# Side chains at the interface of a minibinder and a ParD antitoxin

The target was a type II toxin-antitoxin system ParD family antitoxin from Acetobacteraceae.

Target sequence: MATVTLTPEQERFAAEAVARGQFRDLDEVIRAGLDLLRQAEAERAAFIASLEAAQAESERDGFLDAGEVHLELNAMIEEMVRARR

Starting minibinder: SEEQREAIRGAVEAALEAGVSSDEIREAAEEAKGTDPGEVLRRLRRSEPRARSPEEALLAFLVVLQRLS

All structures and effects on binding described here were computed, and none was measured in an experiment.

## Helix 1 and the binder's loops

In step 1, the R9M variant was predicted to bind on par with the starting design, which remained the incumbent, the best design so far. In binder helix 1, R9 had rested against target M76. Methionine kept that contact and also reached target E72 and L73, but hydrogen bonds to target G62 and R84 disappeared elsewhere. Gains and losses may have cancelled.

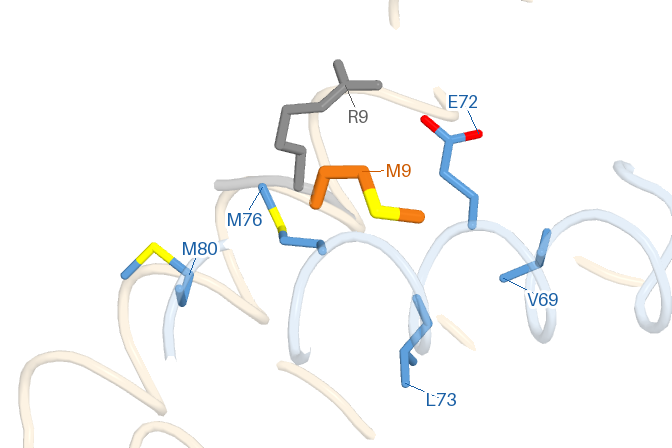
R9M near target E72, L73 and M76, with the old side chain gray, the new one orange and target residues blue. Only one of the repeated predictions is pictured each time, with dashes for its possible hydrogen bonds; some don't hold up in repeat predictions, and the text doesn't count them.

Step 2 combined R45Q/P49Q/L62A/Q66F, and the computed verdict was detrimental. Binder R45 had formed a salt bridge with target E52, loop residue P49 had lain against target L37, A40, E41 and R44, and Q66 against target L64, A66 and V69. Binder L62 had only grazed the target. The variant could not be placed reliably, so the responsible substitution remained unknown.

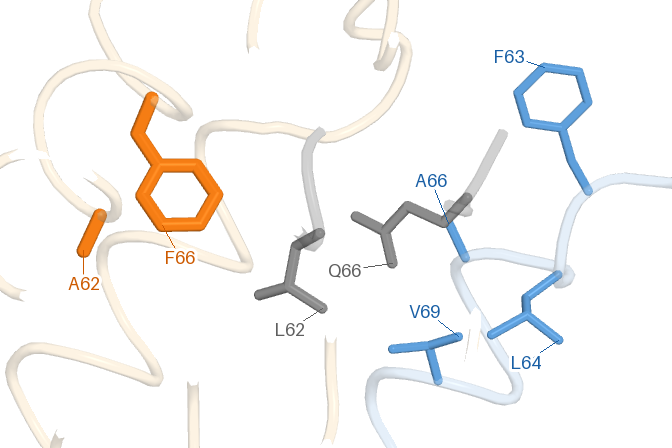
Q66F and L62A near target F63, L64, A66 and V69, with the variant laid onto the earlier design's pose.

In step 3, K33Y/S47E/V64L/Q66E rendered the binder less potent in the prediction. Binder S47 and V64 had made backbone hydrogen bonds to target R44 and S58, whereas K33 had scarcely met target H70. No dependable complex emerged, though a charge at position 66 may have suited its nonpolar target neighbors poorly.

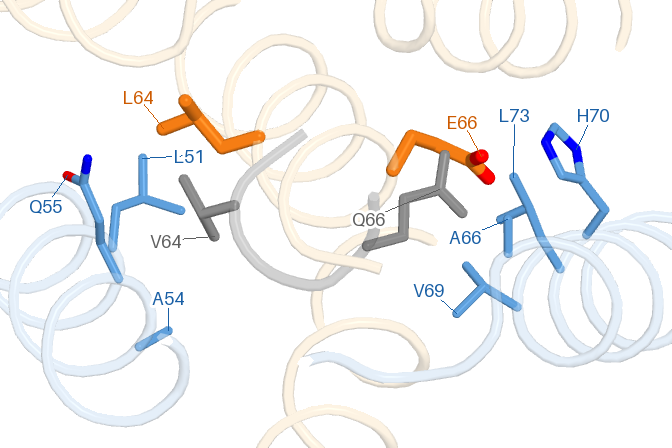
Q66E and V64L with target residues including L51, Q55, A66 and V69.

The E17D variant of step 4 was expected to bind more strongly than the incumbent, and replaced it. In helix 1, E17 had only brushed target R84. Aspartate formed a salt bridge with that arginine, and binder L16 now packed against it too. Since the charge was unchanged, the shorter side chain probably positioned its carboxylate better.

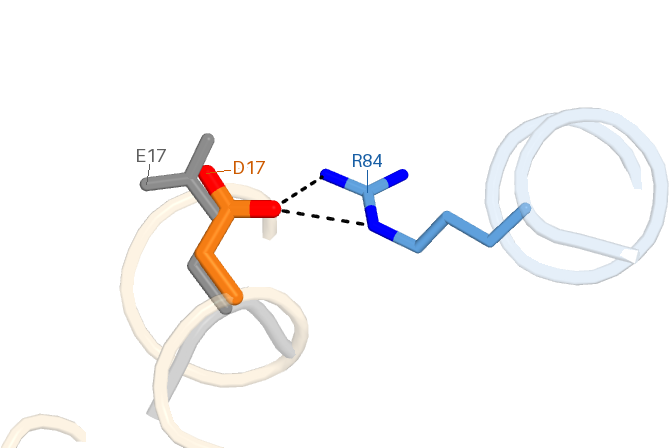
E17D beside target R84.

For R9M/V12L/A29F/R52L, in step 5, the modeled verdict was strongly detrimental. Binder R9 and V12 had both leaned on target M80, A29 had grazed target L73, and R52 had contacted target F47 and the backbone of E43. Larger residues at 12 and 29 might have crowded the interface, but there was no trustworthy pose to confirm this.

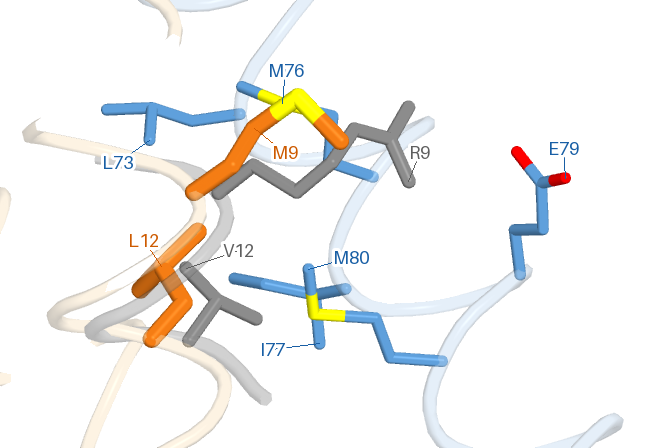
V12L and R9M facing target L73, M76, I77, E79 and M80.

## The target's surface from R44 to A66

In step 6, F61I was predicted to make the binder more potent, and it was carried forward. In helix 4, F61 had contacted target F47 and L51, while isoleucine kept only F47. Elsewhere, binder V64 gained target L51, P37 gained target Q55 and I8 gained target V69. Binder E3 no longer sat near the like-charged target E57, although A57 lost target F47. The smaller side chain may have let the surrounding helices settle better.

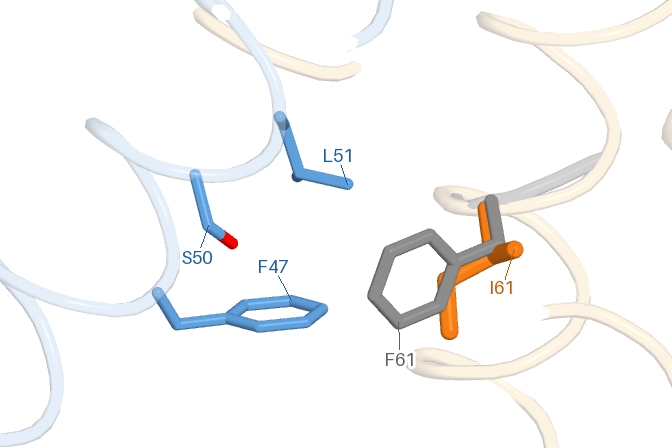
F61I beside target F47, S50 and L51.

The Q4D/R9Y/R67F/L68M variant of step 7 was predicted to bind far more weakly than the incumbent. Binder Q4 had hydrogen-bonded to target S58 and the G62 backbone, and R67 had lain against target F63 while pairing with the target backbone. Binder R9 had covered target M76 and M80, and L68 had been marginal. Aspartate lacks glutamine's hydrogen-bond donor, a plausible cost, but the variant's placement was too uncertain to assign blame.

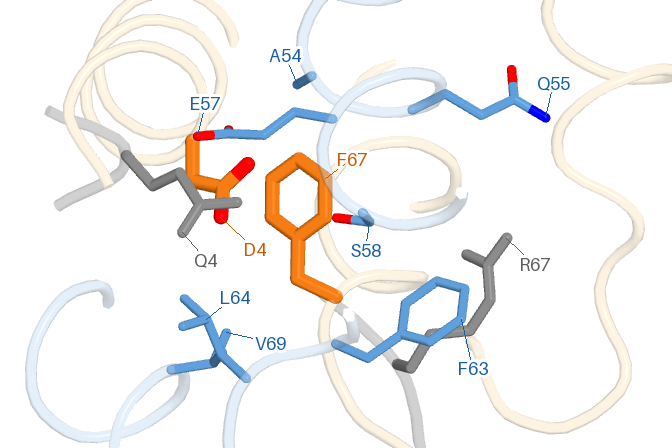
R67F and Q4D with target residues including E57, S58, F63 and L64.

Step 8 introduced Q4A/K33E/S47G/R52P, and the computed verdict was severely detrimental. Alanine still touched target L64 but lost both hydrogen bonds of Q4. Glycine lost the backbone bond to target R44, although binder E48 and R50 gained such bonds. Proline met target R44 and F47, and E33 stayed peripheral. Losing the glutamine amide was a reasonable, but not isolated, explanation.

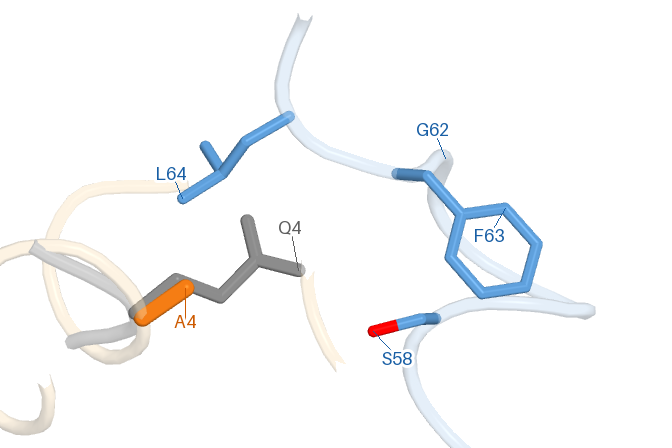
Q4A near target S58, G62, F63 and L64.

In step 9, L41Y/L68E raised the binder's predicted potency, and both substitutions entered the incumbent. In helix 3, L41 had packed against target L51 and E52. Tyrosine kept these, reached target I48, and hydrogen-bonded to target Q55 and the L51 backbone. A ring tipped with a hydroxyl seemed well suited to this partly polar patch. Binder E68 also sat more firmly on target A66 than leucine had, so the credit could not be divided.

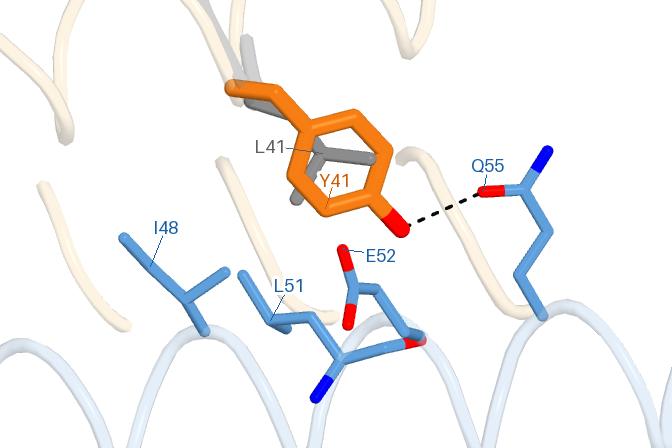
L41Y among target I48, L51, E52 and Q55.

The L16R/V64L variant of step 10 was expected to show much weaker binding than the incumbent. Binder L16 had contacted target M80 and R84, but arginine kept only M80, perhaps repelled by the like charge. At binder position 64, leucine retained target L51 but lost Q55 and the backbone hydrogen bond to S58. Binder R9 and E13 also lost target M80. Either substitution could have done the damage.

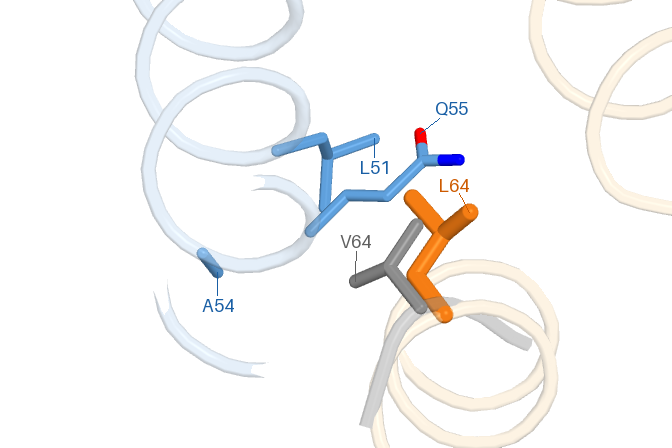
V64L near target L51, A54 and Q55.

## Charged positions around the interface

In step 11, E55R was computed to be inconsequential and was not kept. Neither glutamate nor arginine at this helix 4 position made a lasting target contact, which probably explained why reversing the charge mattered so little.

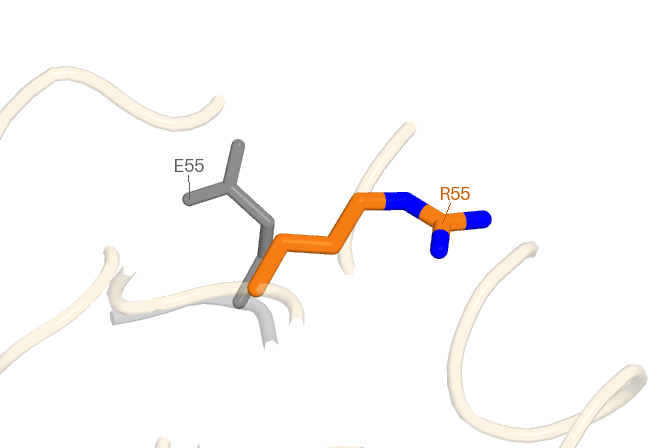
E55R, with no target residue close enough to be drawn.

In step 12, E3K left the binder about equally potent in the prediction, and the incumbent stood. In helix 1, E3 had lacked a steady partner, whereas lysine formed a salt bridge with target E57. Such pairs often yield little when exposed, because water already stabilizes both charges, and that may have applied here.

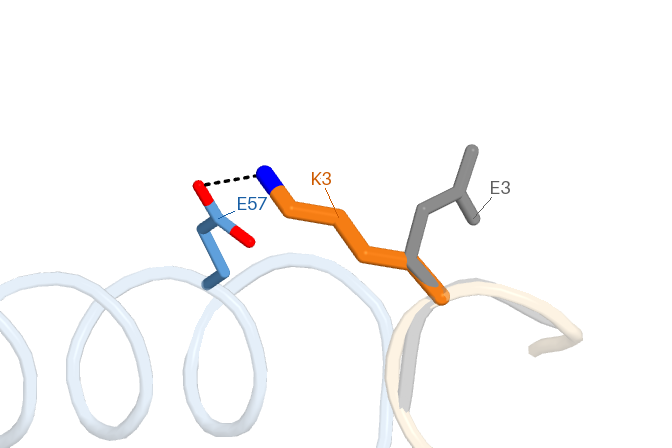
E3K beside target E57.

## The helical faces and adjoining loops

The R5K/R26P/L44F/E68S variant of step 13 was predicted to bind far more weakly than the incumbent. Lysine preserved the salt bridges to target E68 and E72, and phenylalanine preserved the contacts with target R44, F47 and I48. Proline lost the hydrogen bond to target N74, and serine only skimmed target A66. Lacking a backbone NH, proline may also have disturbed helix 2, though it was never tried alone.

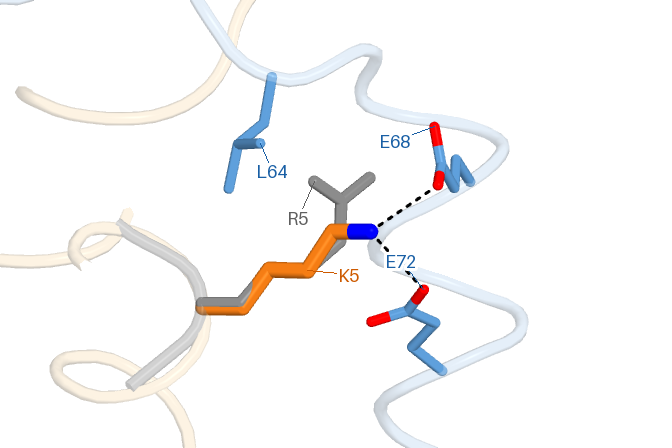
R5K near target L64, E68 and E72.

Step 14 paired R9V/V64H, with a detrimental computed verdict. Valine at binder position 9 reached target M76 but no longer M80. Histidine kept the contacts of V64 with target L51, Q55 and S58, yet packing on target Q55, V69 and E72 was lost elsewhere. Either shorter reach at 9 or extra bulk at 64 might have loosened the fit.

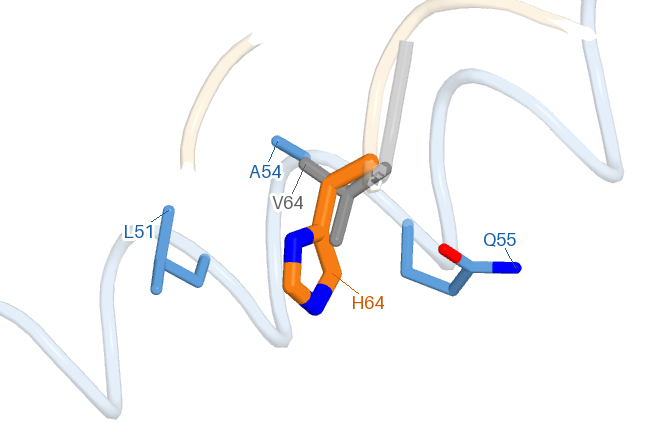
V64H near target L51, A54 and Q55.

In step 15, S1V/P37L/R46Y/I61E lowered the binder's predicted potency. Binder P37 had rested on target Q55 and I61 on target F47, but their replacements made only glancing contact, as did V1 and Y46. A carboxylate beside the hydrophobic target F47 and L51 was a likely penalty, although its share could not be separated.

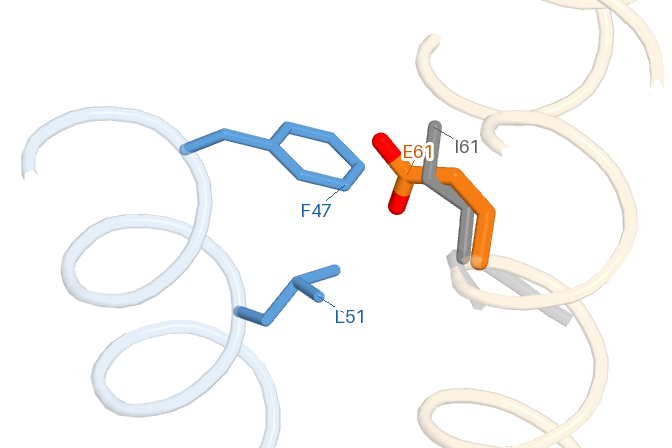
I61E beside target F47 and L51.

The E13I variant of step 16 was expected to bind about as well as the incumbent and was set aside. Both side chains at this helix 1 position lay against target M80, while binder V12 lost that contact in the variant. Glutamate's nonpolar stem may already have supplied the useful packing.

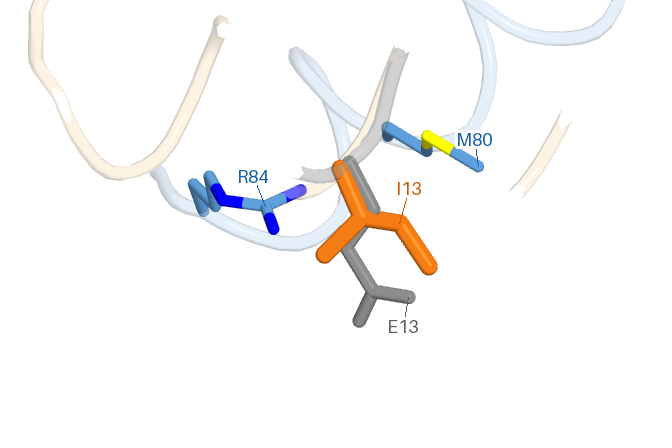
E13I near target M80 and R84.

Step 17 brought E3K/R50L/E55R/Q66V, and the computed verdict was beneficial, so all four were kept. Loop residue R50 had lacked a steady contact, whereas leucine settled on target L37 and A40. Valine retained the contacts of Q66 with the nonpolar target L64, A66 and V69. Binder K3 paired with target E57 and R55 remained uninvolved, while I8 and R52 lost contacts. Since E3K and E55R had each been neutral alone, the gain plausibly came from R50L, Q66V or both.

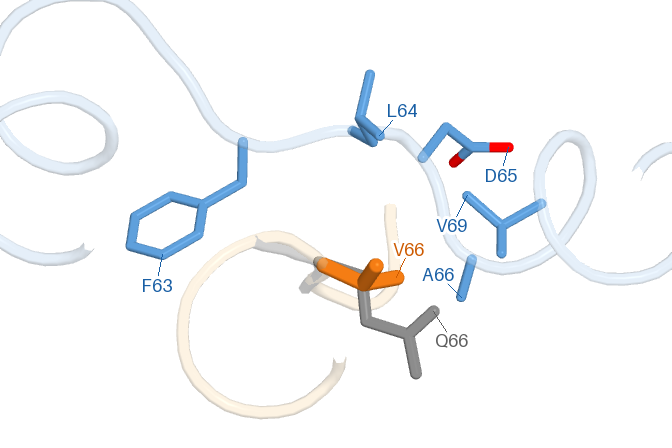
Q66V among target F63, L64, D65, A66 and V69.

## The interface as a whole

The best design came from step 17 and carried E3K/E17D/L41Y/R50L/E55R/F61I/Q66V/L68E. It was predicted to bind far better than the start, with a confidently modeled interface.

Final sequence: SEKQREAIRGAVEAALDAGVSSDEIREAAEEAKGTDPGEVYRRLRRSEPLARSPREALLAILVVLVRES

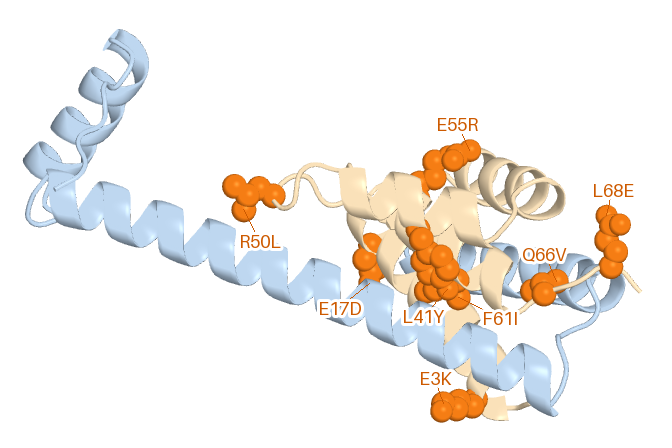
The whole final complex, with the target pale blue, the binder pale orange and side chains that differ from the start as orange spheres.

The predictions favored nonpolar coverage along the target. Binder L44, A57, A60 and I61 gathered around target F47, with isoleucine preferred to phenylalanine at 61. Binder P49 and L50 covered target L37 and A40, V66 met target L64, A66 and V69, and Y41 combined packing with hydrogen bonds around target L51 and Q55. Support for Y41, L50 and V66 came only from combined substitutions.

The favored designs also kept well-placed polar groups: the Q4 amide at target S58 and G62, a short acid at 17 for target R84, and arginines at 5, 26 and 45 for target E68 and E72, N74, and E52, respectively. Binder positions 9, 12, 13 and 16 supplied aliphatic surface for target M80, and the backbones of L65 and R67 paired with the target's loop.

The predictions disfavored variants that removed Q4, enlarged V64, or put proline at 26, arginine at 16 or an acid at 61, although each of these was tried only alongside other substitutions. Reversing the charge at 3 or 55 alone brought no clear predicted benefit, even where it added a salt bridge.